Our target was a glutaredoxin family protein from Eubacteriales. The site was a helical stretch and its neighbouring loops, and the binder was a nanobody. Nothing was tested at the bench: all structures and effects on binding were computed predictions.

The target sequence: MKDITVYTSTTCSFCHMVKDYLDSKGLKYTEKNIAEDKEARMEMMKMGFTGVPVVIIGDEKILGYDKAKIDAALED

The starting nanobody: QVQLQESGGGLVQAGGSLRLSCVASGRTSGIVATVWFRQAPGKERKFVAAIDGDKIAYAESVKGRFTISRDNAKNTVHLQMNSLKPEDTAVYYCHSYDVKYEAFYWGKGTQVTVSS

This is the structural model for those sequences.
């Protein structure tokens, strides 16, 4: 089983879409809200990302609600 | 709603110093984090330094040489760059996160060129 982490913010509609998609596949994930969690915010920025959602599946880091990349990362 | 403007770039000899500034204007009260990135020709953009309240982080390649600081009275974040090397040559961009509007802002960049 691959670990899944999703970086989100409170008002982010694409973040909701990612979470809904993962839920629809019965997958568990850790959510880190960068508006509420300064440590998560720093983590995301150090990785070079400048927006949410960011979906981390194993070693793959995916910017945005990119279903094709998410599916590929889950398959690998 | 927010505009970021970088300044302080230029041409400098190896071993020299530059001080970059990122000035925020507009509705800036929600800005909590500012990050410097740099992008060398033909390369991907890379993290340099970040400041978020009292938390500061640096890329390993700049630790001990670069210092990030914030002047809240002027809505300005500085990057003091000492002991510059040719590999520091890049366009430097500032980037900010506004927690109030949950928005990300970018500047247009400032060129730093370090000659050997």
């Amino acid at each position: 089983m691959k670990d899944i982490t999703v970086y989100t913010s409170t008002t982010c509609s694409f973040c909701h879409m990612v979470k809904d998609y993962l839920d629809s596949k019965g997958l568990k994930y850790t959510e880190k809200n960068i508006a509420e969690d300064k440590e998560a915010r720093m983590e995301m920025m150090k990785m070079g990302f400048t927006g949410v959602p960011v979906v981390i599946i194993g070693d793959e880091k995916i910017l945005g609600y990119d279903k094709a990349k998410i599916d590929a990362a889950l398959e690998d | 709603q927010v505009q970021l403007q970088e300044s302080g770039g230029g041409l400098v000899q190896a071993g020299g110093s530059l001080r970059l500034s990122c000035v925020a204007s507009g509705r800036t009260s929600g800005i909590v984090a500012t990050v410097w990135f740099r992008q060398a020709p033909g390369k991907e953009r890379k993290f340099v330094a970040a400041i978020d309240g009292d938390k500061i982080a640096y890329a390993e390649s700049v630790k001990g040489r670069f210092t990030i600081s914030r002047d809240n009275a002027k809505n300005t974040v500085h990057l003091q760059m000492n002991s510059l090397k040719p590999e520091d040559t890049a366009v430097y961009y500032c980037h900010s996160y506004d927690v109030k509007y949950e928005a990300f802002y970018w500047g247009k960049g400032t060129q730093v060129t370090v000659s050997s």

Numbering runs sequentially along each chain, without an antibody scheme. The target's helix offered charged K38, E39, R41 and K46 around hydrophobic M42 and M45. Its loops added S9, T10, T11, I34, A35 and T50. A script made substitutions in the nanobody, always starting from the best version so far, the working design. Throughout, the substituted residues are the binder's, and the partners they touched are the target's.

## Round 1

We began with V to L at position 35 and D to R at position 52. V35, in CDR1, touched M45, while D52, in CDR2, lay against K38 and formed a salt bridge with R41. Benchmarked against the working design, the variant ranked far lower for predicted binding. No reliable pose emerged. Arginine facing positive K38 and R41 may have been repelled, though leucine could share the blame.

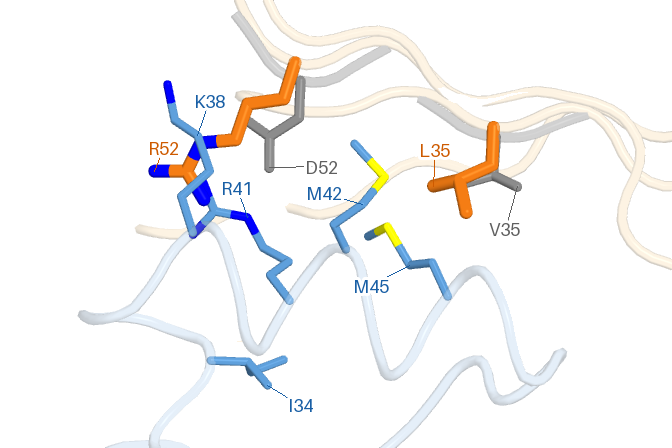
D to R at 52 and V to L at 35, overlaid on the earlier pose, with old side chains gray, new ones orange, and target residues including R41 and M45 blue. Only one of the repeated predictions is pictured each time, with dashes for its possible hydrogen bonds; a bond that most other predictions lack is treated as absent in the text.

## Round 2

Next came K to L at position 55, Y to W at 97 and F to D at 104. K55, in CDR2, touched K38 and salt-bridged E39. In CDR3, Y97 met I34, R41 and M45, and F104 met I34, M44, T50 and G51. In the prediction, this variant seemed to bind more strongly, and it became the working design.

L55 stayed against K38 and E39 without the bridge, W97 added A35, and D104 only grazed T50. Binder F47 gained M45, while D52 lost K38. The broader tryptophan ring may have helped, but no substitution was tested separately.

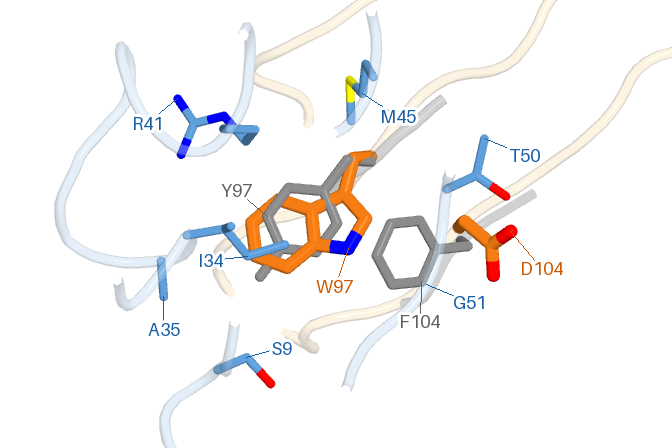
Y to W at 97 and F to D at 104, with target I34, A35, R41, M45 and T50.

## Round 3

L to I at position 55 altered the side chain resting on K38 and E39. Given this substitution, the model expected greatly diminished binding and could not place the nanobody confidently. Isoleucine branches closer to the backbone than leucine, which perhaps fitted this spot poorly.

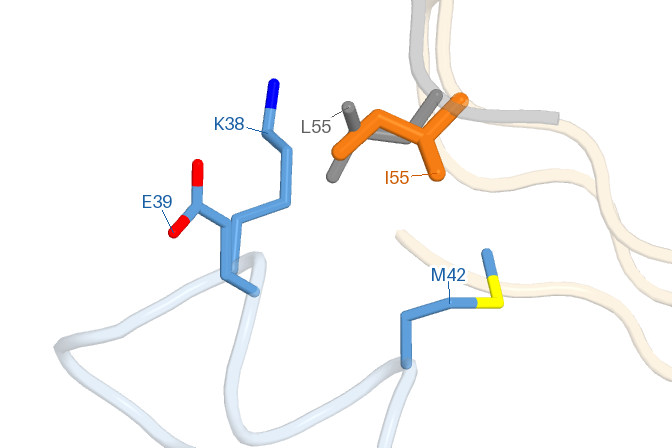
L to I at 55, with target K38, E39 and M42.

## Round 4

This round combined D to E at position 52, A to G at 57 and E to F at 102. D52 bridged to R41, A57 touched M42 and K46, and E102, in CDR3, hydrogen-bonded to S9, T10 and T11. Owing to these substitutions, the modelled complex weakened sharply, leaving its geometry uncertain. Phenylalanine cannot make those hydrogen bonds, which was one plausible cost.

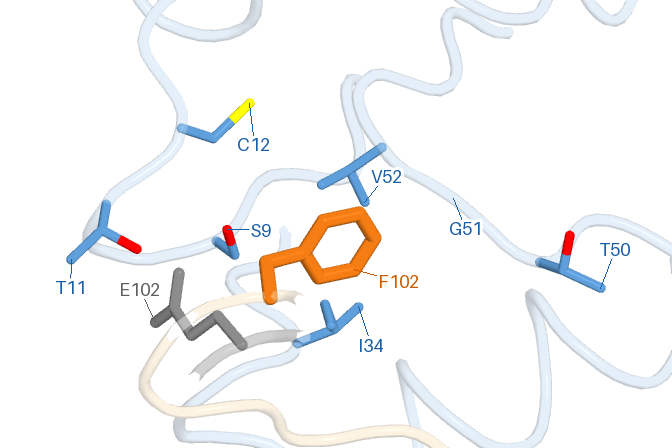
E to F at 102, with target S9, T11 and C12.

## Round 5

Here D to E at position 52 joined I to T at 56 and E to D at 102. D52 paired with R41, I56 brushed M42, and E102 held the S9 to T11 loop. Against the working design, the variant ranked far lower for computed binding, with no dependable pose. Both acids kept their charge, so their reach may have mattered, or else the change at 56.

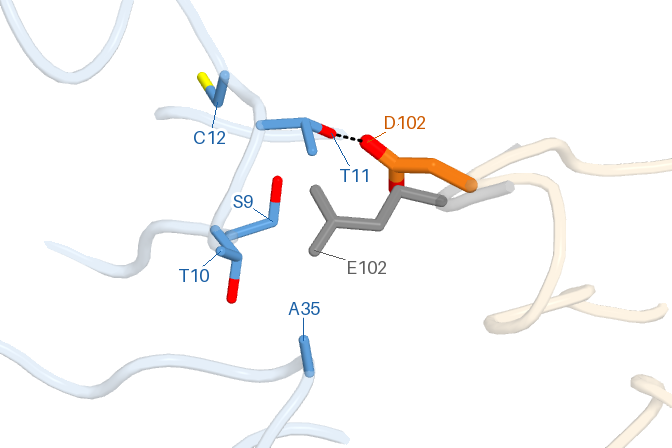
E to D at 102, with target S9, T10 and T11.

## Round 6

The substitutions were V to P at position 32, D to N at 52 and D to E at 104. V32, in CDR1, and D52 both met R41, while D104 skimmed T50. The variant seemed, by prediction, to bind far less strongly, and its placement was unclear. Asparagine lacks the charge for a salt bridge, and proline may have distorted CDR1.

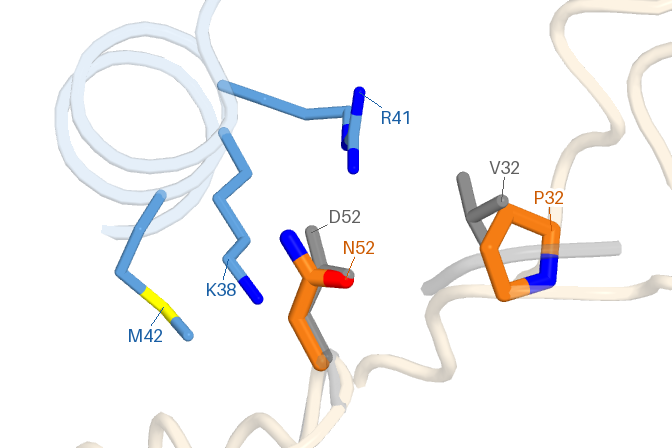
D to N at 52 and V to P at 32, overlaid on the earlier pose near target K38, R41 and M42.

## Round 7

V to Q at position 32 and D to W at 52 again changed both of those partners of R41. Given this pair, the model expected much poorer binding and settled on no clear pose. Trading a small acid for a bulky ring was a likely contributor.

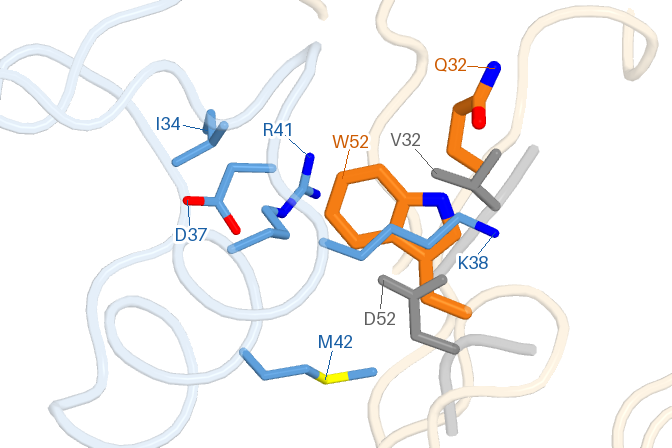
D to W at 52 and V to Q at 32, with target K38, R41 and M42.

## Round 8

D to F at position 52 changed only the acid paired with R41. Owing to this substitution, the predicted complex weakened greatly. There was no trustworthy structure to inspect, but this round isolated the position, suggesting that aspartate's charge, small size or both suited the target's arginine.

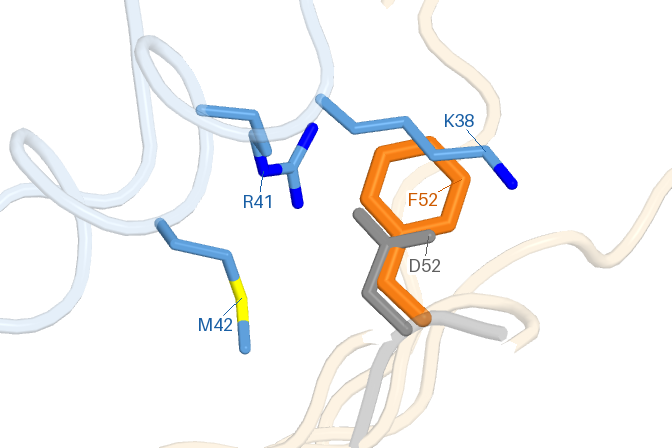
D to F at 52, with target K38, R41 and M42.

## Round 9

Then came D to S at position 52, I to L at 56 and E to G at 102. The old residues respectively bridged to R41, grazed M42 and bonded to the S9 to T11 loop. Benchmarked against the working design, the variant ranked far lower for predicted binding, its pose unresolved. Removing both acids probably cost polar anchors on helix and loop alike.

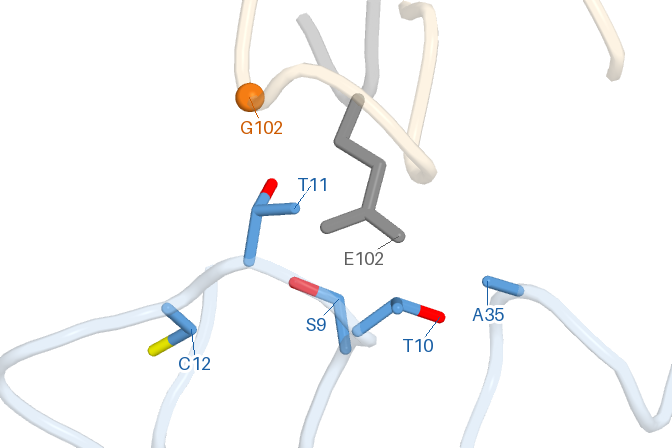
E to G at 102, with target S9, T10 and T11.

## Round 10

A to G at position 33, in CDR1, accompanied V to L at 99, in CDR3. A33 touched M45, and V99 touched A35. In the model, this variant seemed to bind far less strongly than the working design.

G33 made no lasting contact, while L99 still met A35. Binder W97 lost A35 and E102 stopped resting against S9, though D52 regained K38. Either the missing methyl group or a CDR3 nudged by leucine could have been responsible.

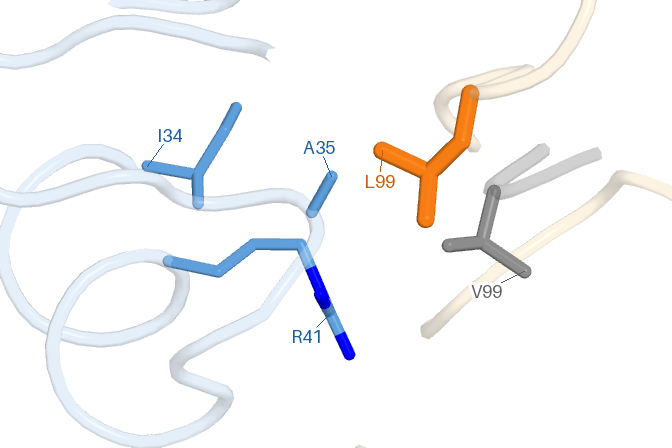
V to L at 99, with target I34, A35 and R41.

## Round 11

Within CDR3 came H to N at position 95, V to P at 99 and E to T at 102. Their partners had been T50, A35 and the S9 to T11 loop, respectively. Given these substitutions, the model expected severely diminished binding and offered no firm pose. Proline may have bent CDR3, and threonine has less reach than glutamate.

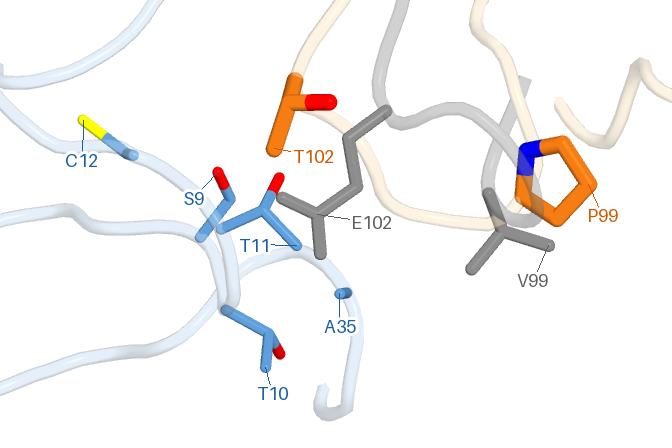
E to T at 102 and V to P at 99, overlaid on the earlier pose near target S9, T10, T11 and A35.

## Round 12

V to W at position 99 enlarged the residue beside A35. Owing to this alone, the computed complex weakened drastically, with no credible arrangement of the partners. The simplest inference was that this spot had little room for a large ring.

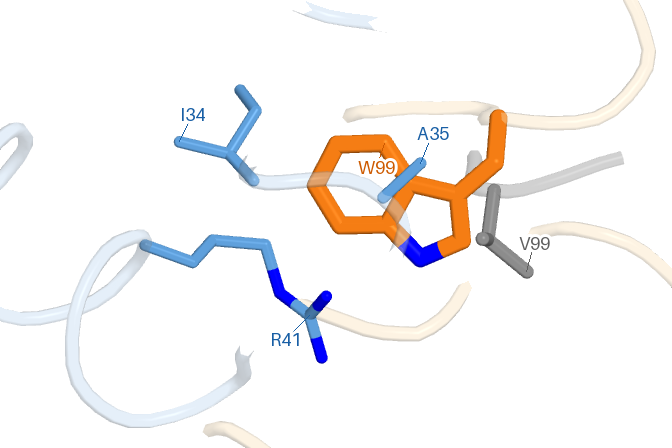
V to W at 99, with target I34, A35 and R41.

## Round 13

L to F at position 55 put a ring where leucine met K38 and E39. Compared with the working design, the variant ranked far lower for predicted binding and could not be placed reliably. As with isoleucine, hydrophobicity was apparently not enough, and shape probably mattered.

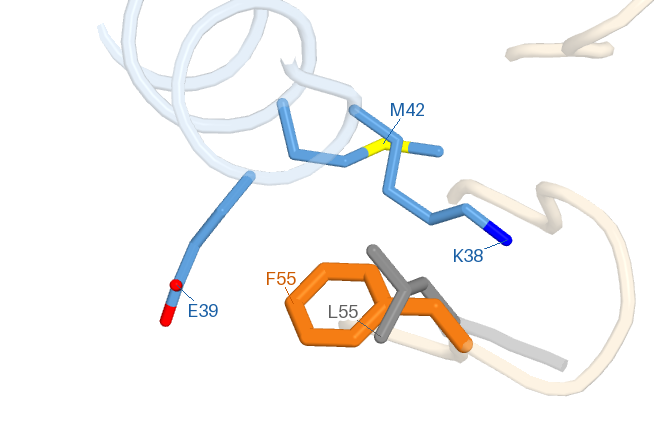
L to F at 55, with target K38, E39 and M42.

## Round 14

A to M at position 33 lengthened a side chain that touched only M45. This variant seemed to bind more strongly in the model, and it became the working design. M33 reached R41, M42 and M45, and binder D52 regained K38. Flexible methionine probably filled spare room between the target's methionines and the hydrocarbon stem of its arginine.

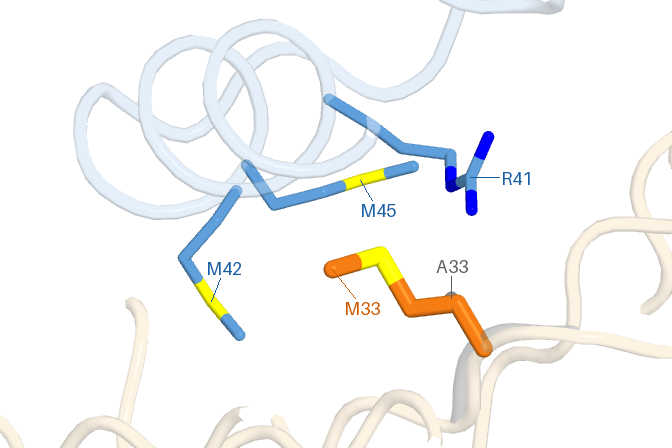
A to M at 33, with target R41, M42 and M45.

## Round 15

Next were M to L at position 33, D to E at 52 and L to F at 55. M33 met R41, M42 and M45, D52 met K38 and R41, and L55 now touched M42 besides K38 and E39. Given these substitutions, the model expected greatly diminished binding.

L33 kept the same partners, E52 kept the salt bridge, and binder E102 gained A35, but F55 merely brushed M42. That lost packing was a likely culprit, since phenylalanine there had already fared badly alone.

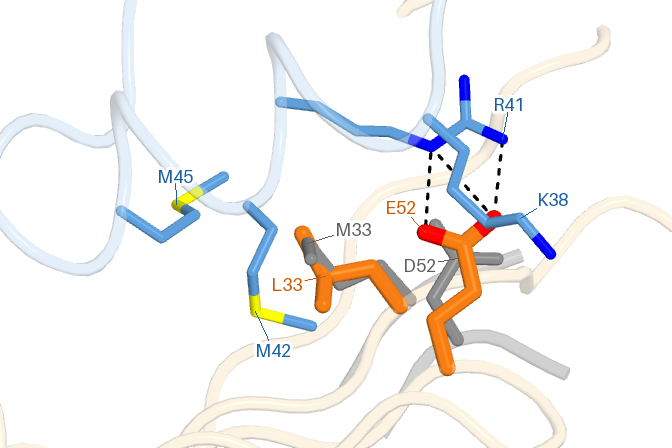
M to L at 33 and D to E at 52, with target K38, R41, M42 and M45.

## Round 16

This round brought A to G at position 50, L to I at 55 and V to F at 99. A50 touched M42, L55 lay along K38, E39 and M42, and V99 met A35. Owing to the combination, the predicted complex weakened sharply.

G50 scarcely reached M42, I55 lost E39, and F99 found no stable partner. Binder F47 gained M42, while D52 lost K38. Poorer packing at any of these places could have contributed.

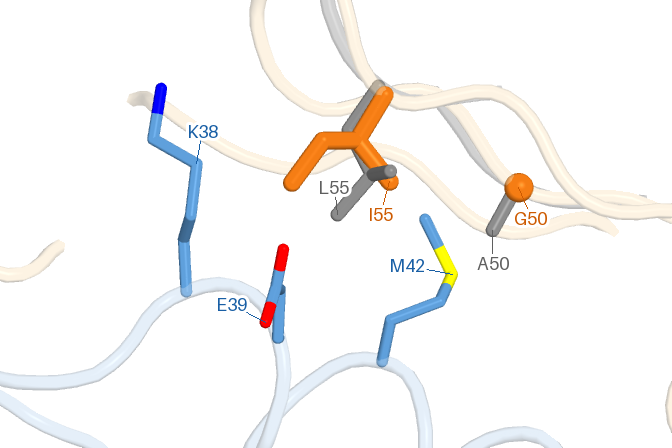
L to I at 55 and A to G at 50, with target K38, E39 and M42.

## Round 17

W to F at position 97 came with E to T at 102. W97 covered I34, A35, R41 and M45, and E102's hydrogen bonds included the backbone of T10 and T11. Benchmarked against the working design, the variant ranked far lower for modelled binding.

F97 kept only I34 and M45. T102 still bonded to S9 and T11 but lost T10 and the backbone bonds, and binder D52 lost K38. Both smaller side chains plausibly loosened CDR3's hold.

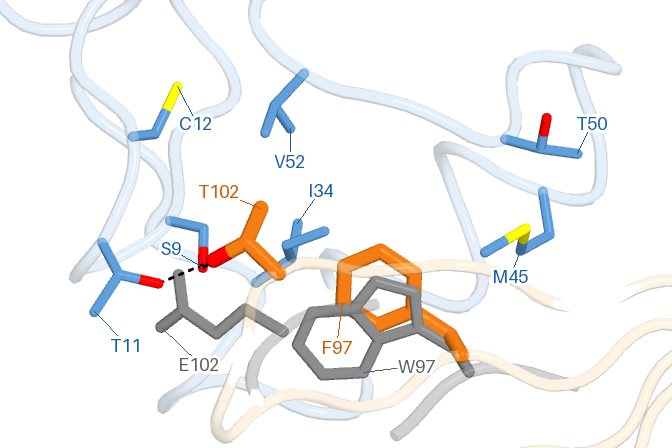
E to T at 102 and W to F at 97, with target S9, T11, I34 and M45.

## Round 18

W to Y at position 97 was paired with V to A at 99. W97 touched I34, A35, R41 and M45, and V99 touched A35. By prediction, the variant seemed to bind more strongly, and both substitutions were kept.

Y97 gave up M45 but held the rest, A99 still met A35, and binder E102 gained A35 too. Alanine may have let CDR3 settle more comfortably, though the contacts did not clearly explain the gain, and neither substitution was isolated.

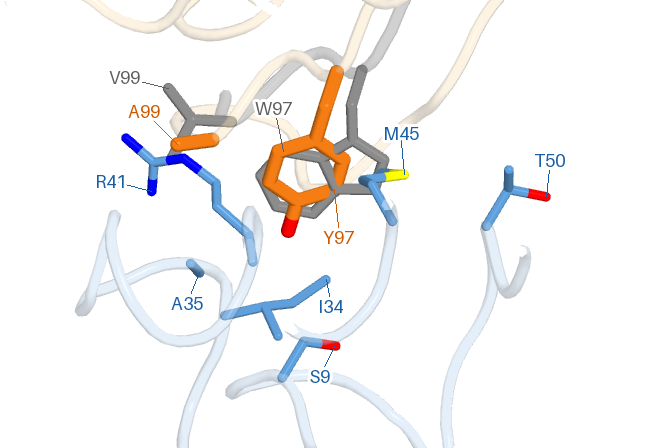
W to Y at 97 and V to A at 99, with target I34, A35, R41 and M45.

## The design and its lessons

The best design overall came from round 18: QVQLQESGGGLVQAGGSLRLSCVASGRTSGIVMTVWFRQAPGKERKFVAAIDGDLIAYAESVKGRFTISRDNAKNTVHLQMNSLKPEDTAVYYCHSYDAKYEADYWGKGTQVTVSS

It ranked far above the start for predicted binding. It carried A to M at position 33, K to L at 55, V to A at 99 and F to D at 104, with position 97 back at its original tyrosine.

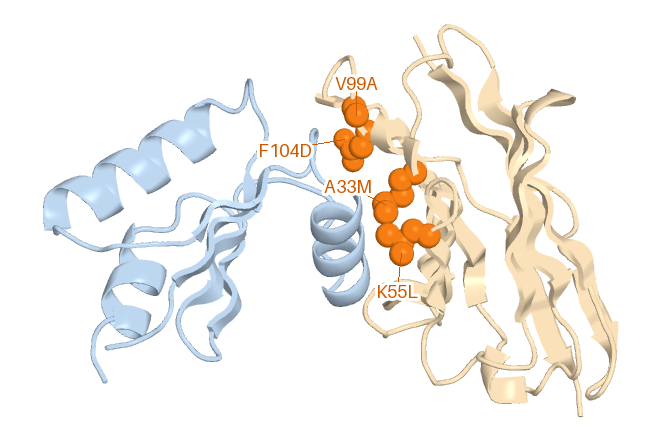
The whole final complex, with the target pale blue, the binder pale orange and side chains that differ from the start as orange spheres.

So what did this target want? Along its helix, the predictions favored methionine at binder position 33 against R41, M42 and M45, aspartate at 52 paired with R41, and leucine at 55 beside K38, E39 and M42. Binder V32, V35, F47, A50 and A57 completed that surface.

At the target's loops, they favored tyrosine or tryptophan at 97 over I34 and A35, a small residue at 99, and glutamate at 102 bonded to S9, T10 and T11. Binder F37, H95 and W106 covered T50, and a ring at 104 appeared dispensable.

The clearest things to avoid, each predicted to be costly on its own, were phenylalanine at 52, isoleucine or phenylalanine at 55, and tryptophan at 99. The predictions also disfavored every other replacement tried for D52 or E102, and glycine at 33, 50 or 57, although those came only in combinations and so make weaker evidence.